Student: The target is the ACT-like domain-containing plant bHLH transcription factor from Mesangiospermae, possibly just one domain of it: MMSSRERKKAAALQEKLQILRSITHSHALSNTSIIMDASKYIKELKQKVVRLNQEIACAQDALRQNRVTVETLGHGFLVNVFSGKSCPGLLVSILEAFDELGLSVLEATASCTDTFRLEAIGSENLMEKVDEHVVKQAVLRAIRSCSGSGGDHHDDDDDDDDDDE

The starting design is a 64-residue minibinder: SPPRRWRATYTVTLDFASGEVRVERAEKELGEEALMLMLDLIREILRSGAASWSLHLRLVELPN

Predicted starting complex, target first:
């Protein structure tokens, strides 16, 4: 025997489940199956977000003409970096990436104009051998991170026009 | 165990929007904090207000 309050709760639940069923395109008839279909749909959306973010990162690399090459030089690496859009902290980010990989910089030439360029010679610090691909990806991550977070995405240009003082 | 020591040799060129050019050369002996001193150098470059810059840096580890 259900009270009036219990009937209202049941109707509200049924309404919410029908909305969820519609949104997720579920053909399920049971409440449990509707919820399971919704969970699957949420997982699918999360995967799509990950894939789209990867596509955006690749497009940003192409637009900036970022290039990273890593060559083995017997006892170390020659790393060349070019970024079509310079970023104030980019050299710092790359040096920190080298440190995290256990690479000691022996010599570096860097310049920053409208673009950024780095040539660095480094040696391994006798940990494990570092794969050239790992070095390249670490540097690309540093470039993406510096540009994405350190950029001028927020612009509060307070046009303070009080030149009178 | 003695701490590691480094000799850092660097040349920095700063070009300002005014047309001014500054060239700074230095040679320093560094201890185990070589990376932190390099970061300080780069921070000074960024704070200078230069329109563009270049850096040539060589680090040589010194024996004991």
């Amino acid at each position: 025997m259900m009270s009036s309050r219990e009937r209202k709760k049941a109707a509200a639940l049924q309404e919410k489940l029908q909305i969820l069923r519609s949104i997720t395109h579920s053909h399920a008839l049971s409440n449990t199956s509707i919820i399971m279909d919704a969970s699957k749909y949420i997982k699918e959306l999360k995967q799509k977000v990950v894939r789209l973010n990867q596509e955006i990162a690749c497009a940003q690399d192409a637009l900036r003409q970022n290039r990273v090459t890593v060559e083995t030089l017997g006892h170390g690496f020659l790393v060349n970096v070019f970024s079509g859009k310079s970023c104030p902290g980019l050299l710092v980010s790359i040096l920190e990436a080298f440190d995290e990989l256990g690479l000691s910089v022996l010599e570096a030439t860097a310049s920053c104009t409208d673009t950024f360029r780095l040539e660095a010679i480094g040696s391994e610090n006798l940990m494990e051998k570092v794969d050239e691909h790992v070095v390249k990806q670490a540097v690309l991550r540093a470039i993406r991170s510096c540009s994405g977070s350190g950029g001028d995405h927020h612009d509060d240009d307070d046009d303070d026009d009080d030149d009178d003082e | 165990s003695p701490p590691r020591r480094w000799r850092a040799t660097y040349t920095v060129t700063l070009d300002f929007a005014s047309g001014e050019v500054r060239v700074e050369r230095a040679e320093k002996e560094l201890g185990e904090e070589a990376l932190m001193l390099m970061l300080d150098l780069i921070r000074e470059i960024l704070r200078s207000g230069a329109a563009s810059w270049s850096l040539h840096l060589r680090l040589v580890e010194l024996p004991n």

Where do they meet?

Tutor: All structures and binding outcomes here come from computer prediction, not measurement. The binder's third strand pairs with the target strand running from Leu106 to Cys112, while its first helix lies against a target helix bearing Leu91, Val92 and Leu95. Residues we name from 88 upward are the target's, and the rest are the binder's. Each step mutates the parent, the best design so far.

Student: The first step combines L55F and L57V. The two leucines make backbone hydrogen bonds to Ala110 and Ala108, respectively. Does predicted binding get worse or better?

Tutor: Better, most likely, and this becomes the parent. Both bonds remain, and Phe55 adds packing against Leu91, Ala108 and Ala110. The ring probably fills hydrophobic space above the small alanines, though neither mutation is tested alone here.

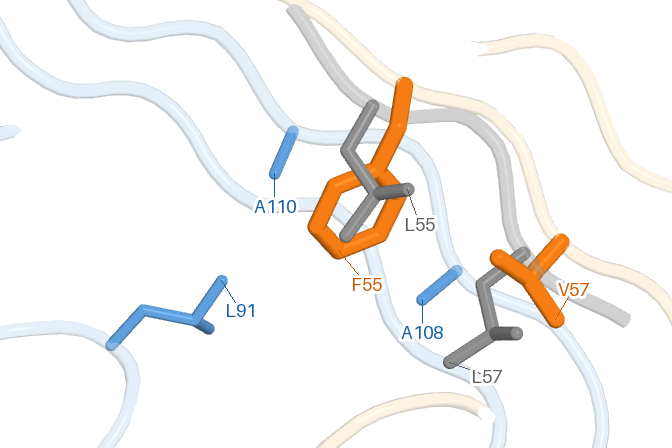
L55F and L57V beside Leu91, Ala108 and Ala110, with old side chains gray, new ones orange and target residues blue. Here and below, any dashes link polar atoms that lie close in one sampled model; a bond that most other predictions lack is treated as absent in the text.

Student: Ser52 rests against Thr113 in a target loop. Is S52I expected to increase affinity?

Tutor: No, a decrease is expected. Ile52 still touches Thr113, but Met38 and Phe55 lose Ala108. A bulky hydrophobic group may suit this polar neighbor poorly.

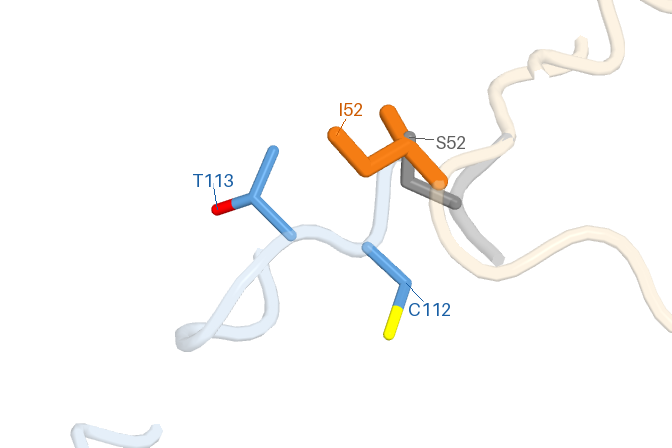
S52I near target Cys112 and Thr113.

Student: Arg58, on the pairing strand, lies against Glu107. Does R58V make the binder stickier?

Tutor: No, it is predicted to be far less sticky. Valine still meets Glu107, but His56 loses its hydrogen bond there. Removing a positive charge beside the glutamate is the likely cost.

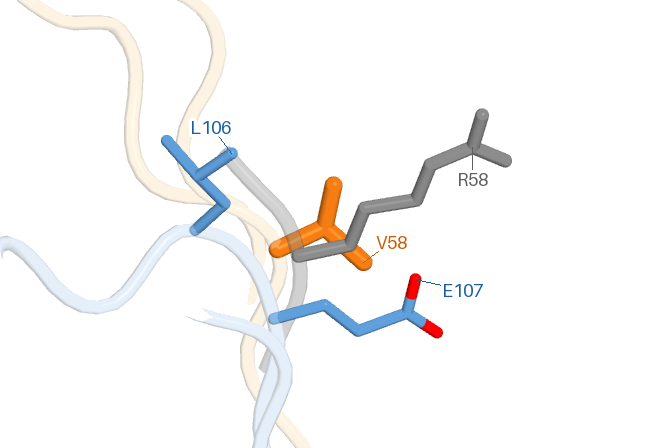
R58V beside target Leu106 and Glu107.

Student: Back to Ser52, next to Thr113. What's the binding verdict on S52M?

Tutor: Unfavorable: much weaker predicted binding. Methionine keeps that contact, yet Met38 and Phe55 leave Ala108, and the His56 bond to Glu107 goes. Again, a larger greasy residue here seems to unsettle the interface.

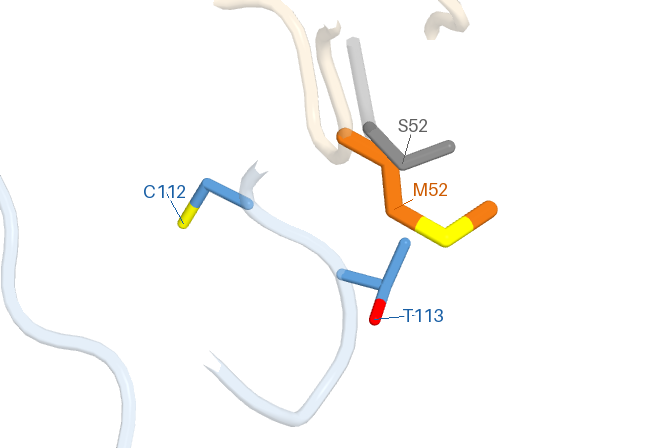
S52M near target Cys112 and Thr113.

Student: Val57 bonds to the backbone of Ala108, and Leu59 both bonds to and touches Leu106. Is binding worse or better with V57I plus L59V?

Tutor: Most likely neither, by prediction, so the parent stays. Both backbone bonds survive, and Ile57 gains packing with Ala108 while Phe55 loses Leu91. Gains and losses may cancel.

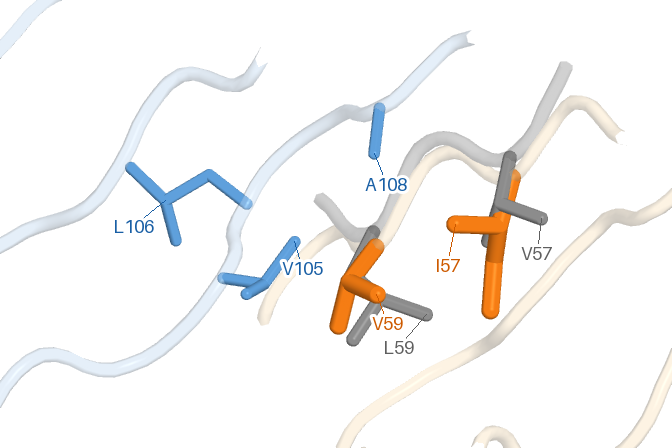
V57I and L59V with target Val105, Leu106 and Ala108.

Student: Met38 reaches from the binder helix to Leu95, Val105 and Ala108. Should M38L raise affinity?

Tutor: No, it is expected to fall. Leu38 finds no lasting contact with the target, perhaps because its branched shape fits this spot poorly.

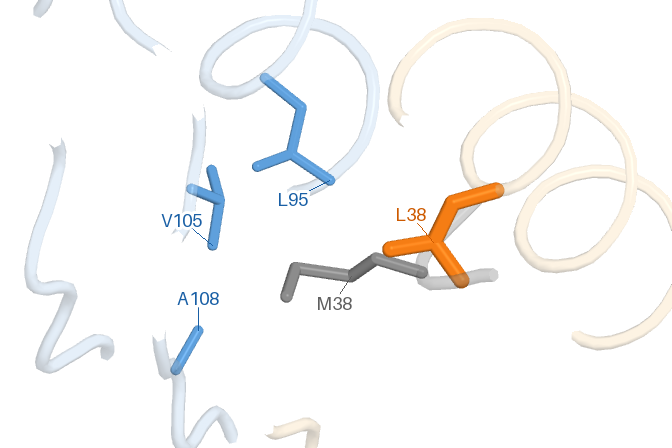
M38L with target Leu95, Val105 and Ala108.

Student: Trp53, on the pairing strand, touches Leu91, Ala110, Ser111 and Cys112, and bonds to the Cys112 backbone. Does W53E make the binder stickier?

Tutor: No, far less sticky in the prediction, which cannot place the binder reliably. There are no new contacts to interpret, but trading a broad ring for a charge probably strips out a hydrophobic anchor.

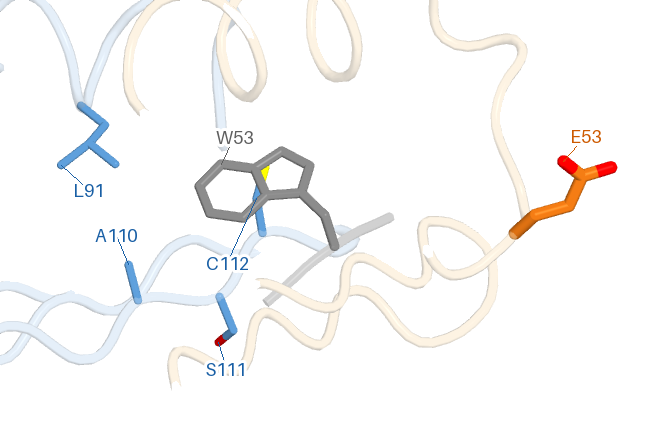
W53E laid onto the parent's pose, with target Leu91, Ala110, Ser111 and Cys112.

Student: Ser54 touches Ser111, and Phe55 covers Leu91, Ala108 and Ala110. What's the verdict on S54Q with F55V?

Tutor: Unfavorable: weaker computed binding. Gln54 retains Ser111, while Val55 keeps only its backbone bond to Ala110. Losing the ring is a plausible cause, although the glutamine may contribute.

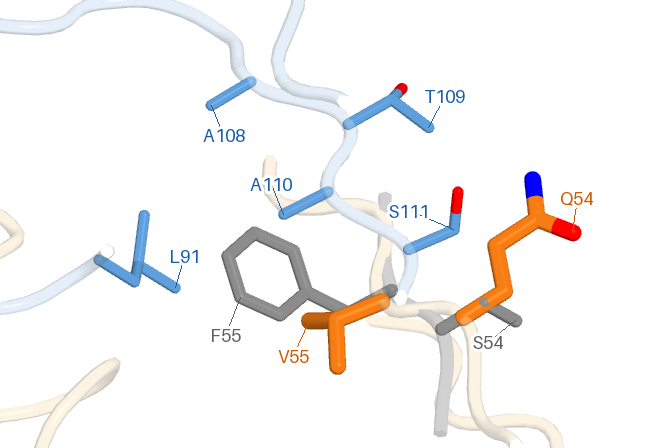
S54Q and F55V with target Leu91, Ala108, Ala110 and Ser111.

Student: His56, in mid-strand, hydrogen-bonds to Glu107 and Thr109. Does binding get worse or better with H56N?

Tutor: Much worse, the prediction says. Asparagine holds Thr109 but loses Glu107, so it may be too short to bridge them.

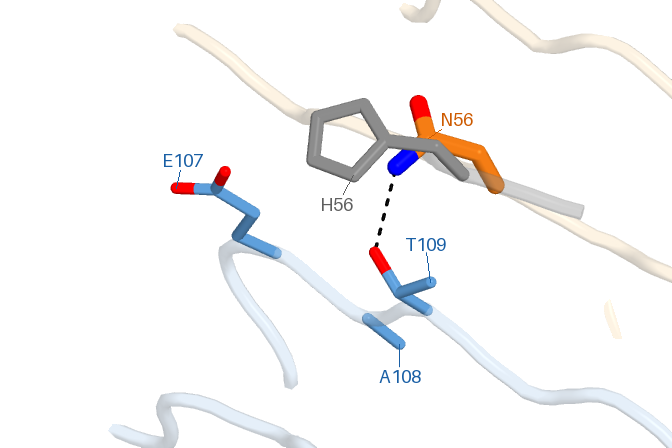
H56N opposite target Glu107, Ala108 and Thr109.

Student: R58L also replaces the arginine lying against Glu107. Is higher affinity expected?

Tutor: No, lower. Leucine touches Glu107, as valine does, and both fall short of arginine. That suggests the charge matters beyond simple contact.

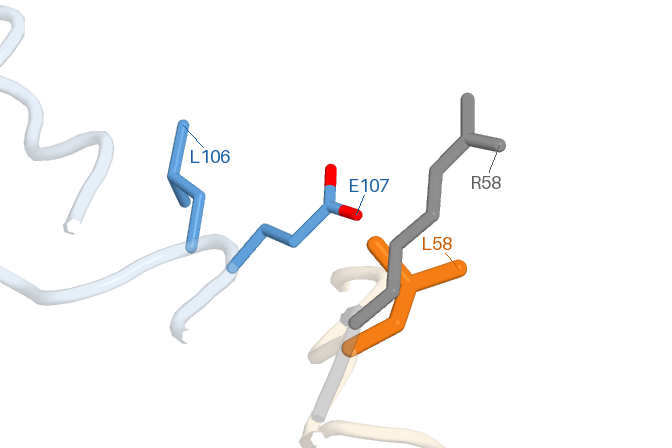
R58L beside target Leu106 and Glu107.

Student: W53M replaces the ring spanning Leu91 and Ala110 through Cys112. Is that variant stickier?

Tutor: No, it is modelled as far less sticky, with no dependable bound arrangement. Since methionine is hydrophobic too, tryptophan's size and flat shape are probably what count.

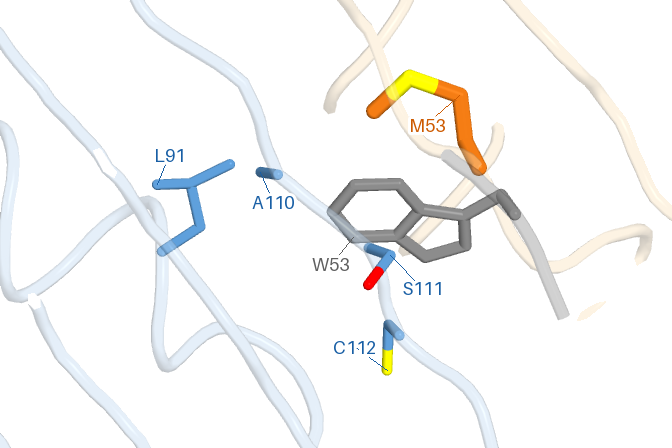
W53M laid onto the parent's pose, with target Leu91, Ala110, Ser111 and Cys112.

Student: Trp6, on the binder's first strand, leans on Leu106. What's the verdict on W6Y?

Tutor: Unfavorable: binding is predicted to weaken. Tyr6 makes no consistent target contact, so the smaller ring may not reach the leucine.

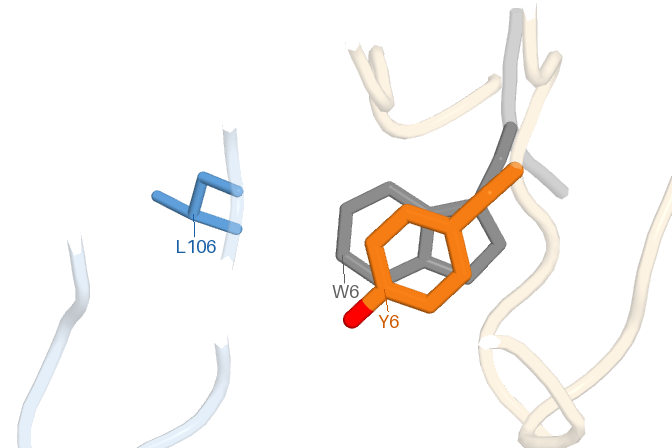
W6Y near target Leu106.

Student: Leu59 meets Leu106 through both packing and a backbone bond. Worse or better with L59A?

Tutor: Most likely far worse, as computed. Alanine keeps both interactions, so the contacts alone don't explain the drop. A methyl group presumably buries much less hydrophobic surface.

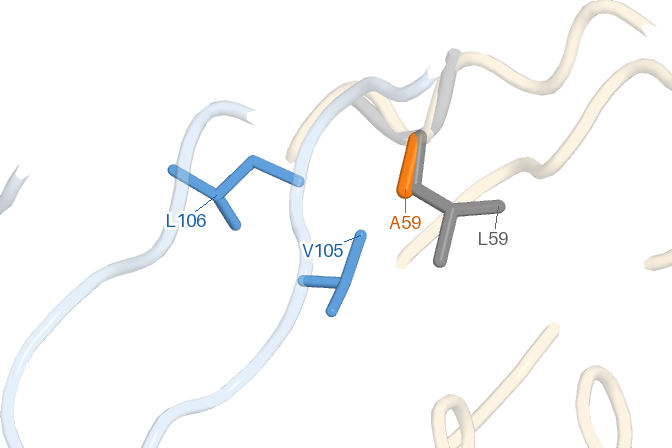
L59A with target Val105 and Leu106.

Student: M38P puts proline in the helix, where methionine touches Leu95, Val105 and Ala108. Is affinity expected to increase?

Tutor: Yes, an increase is expected, and this is the new parent. Pro38 keeps only Val105, but Leu39 gains Val92, Val57 gains packing with Ala108, and Arg43 forms a salt bridge with Glu96. Proline often disrupts helices. Here it may reseat the helix in a way leucine does not.

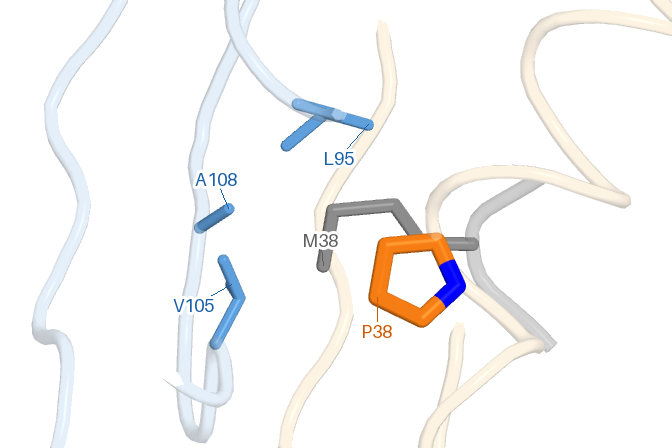
M38P with target Leu95, Val105 and Ala108.

Student: One helical turn along, Ile42 contacts Leu91 and Val92. Does I42A make the binder stickier?

Tutor: Yes, stickier by prediction, and the mutation carries forward. Alanine keeps both contacts, while Arg43 reaches Val92 and Leu46 reaches Pro88 and Gly89. The smaller side chain probably lets the helix settle closer.

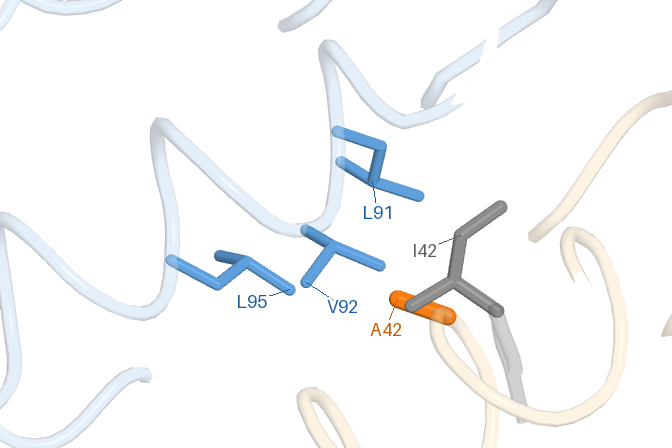
I42A facing target Leu91, Val92 and Leu95.

Student: Val57 now packs against Ala108 as well as bonding to its backbone. What's the verdict on V57L?

Tutor: Indifferent: no real change is predicted, so valine stays. Leucine keeps the bond without the packing, which suggests that backbone pairing matters more here than the exact aliphatic side chain.

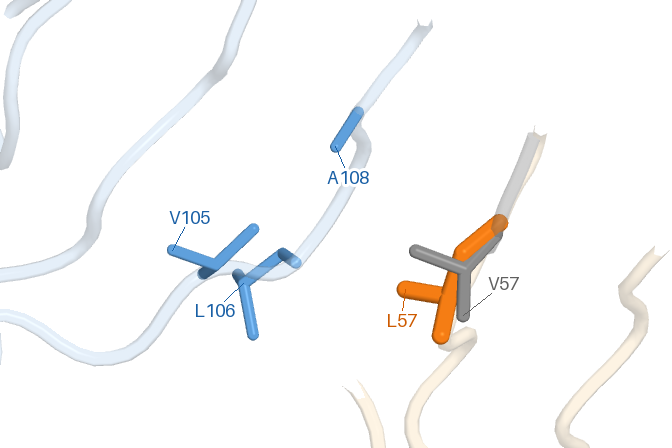
V57L with target Val105, Leu106 and Ala108.

Student: Ser52 touches Thr113, and Leu59 pairs with Leu106. Does binding get worse or better with S52N plus L59M?

Tutor: Most likely neither, as modelled, and the parent stands. The contacts are unchanged. Asparagine remains small and polar, and methionine sizable and hydrophobic, which may explain the tolerance.

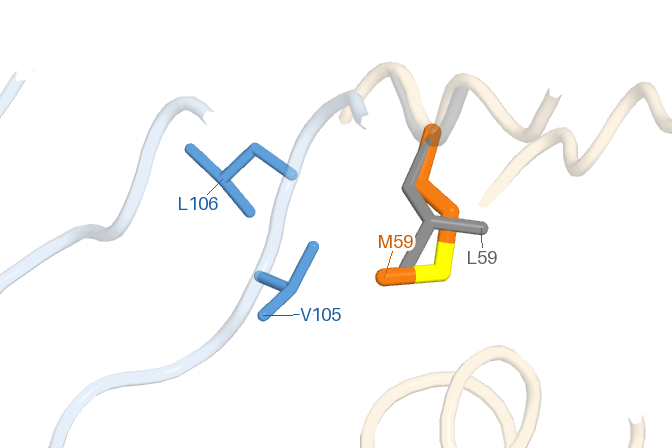
L59M beside target Val105 and Leu106.

Student: Leu35, on the helix, only grazes Ser104 and Leu106. Should L35A increase affinity?

Tutor: No change is expected, and leucine is retained. Ala35 has no persistent target contact, but there was apparently little to lose.

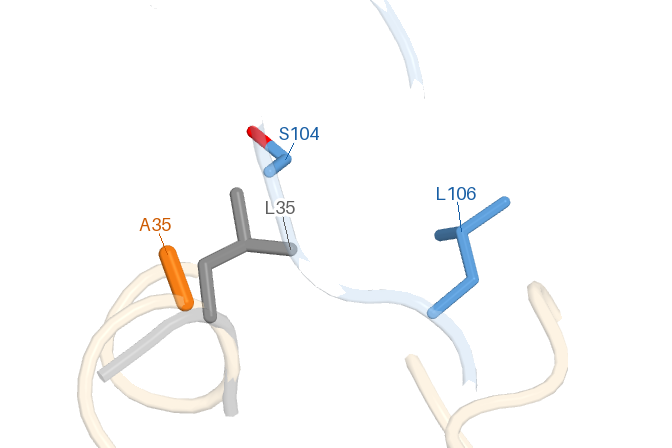
L35A near target Ser104 and Leu106.

Student: Arg43 touches Val92 and pairs its charge with Glu96, while Ser54 just brushes Ala110 and Ser111. Do R43K and S54Y make the binder stickier?

Tutor: No, the prediction is far less sticky. Lys43 meets Pro88 instead, with no salt bridge, Tyr54 lies against Thr109, and Ala42 and Leu46 lose Val92. The helix may have shifted, though either mutation could be responsible.

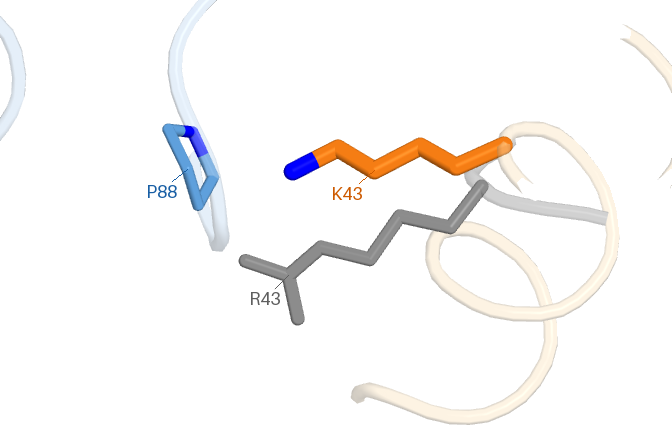
R43K near target Pro88, with the parent laid onto the variant's pose.

Student: Which design ranks highest overall?

Tutor: The one carrying L55F, L57V, M38P and I42A. Its predicted binding is far better than the start's, and its interface is modelled with confidence. Its sequence is: SPPRRWRATYTVTLDFASGEVRVERAEKELGEEALMLPLDLAREILRSGAASWSFHVRLVELPN

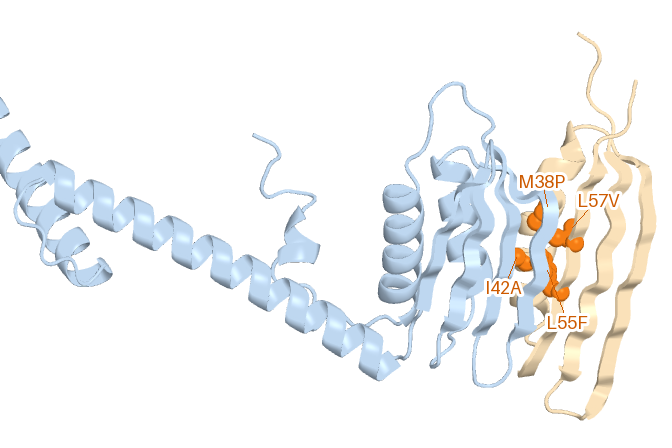
The final complex, with the target pale blue, the binder pale orange and side chains that differ from the start as orange spheres.

Student: So what does this target want from a binder?

Tutor: The predictions favor a strand paired to the target's through backbone bonds at binder positions 53, 55, 57 and 59. They prefer tryptophan at 53, probably phenylalanine at 55, an aliphatic residue at 57 and a hydrophobic one larger than alanine at 59, with Trp6 also covering Leu106. On the strand's other face, they favor His56 and Arg58 by Thr109 and Glu107, and a small polar residue at 52.

On the helix, they favor compact Pro38 and Ala42, with Leu39 and Leu46 on the hydrophobic patch around Val92 and probably Arg43 opposite Glu96. They argue against replacing either tryptophan, shortening His56, putting leucine at 38, or placing hydrophobic side chains at 52 or 58.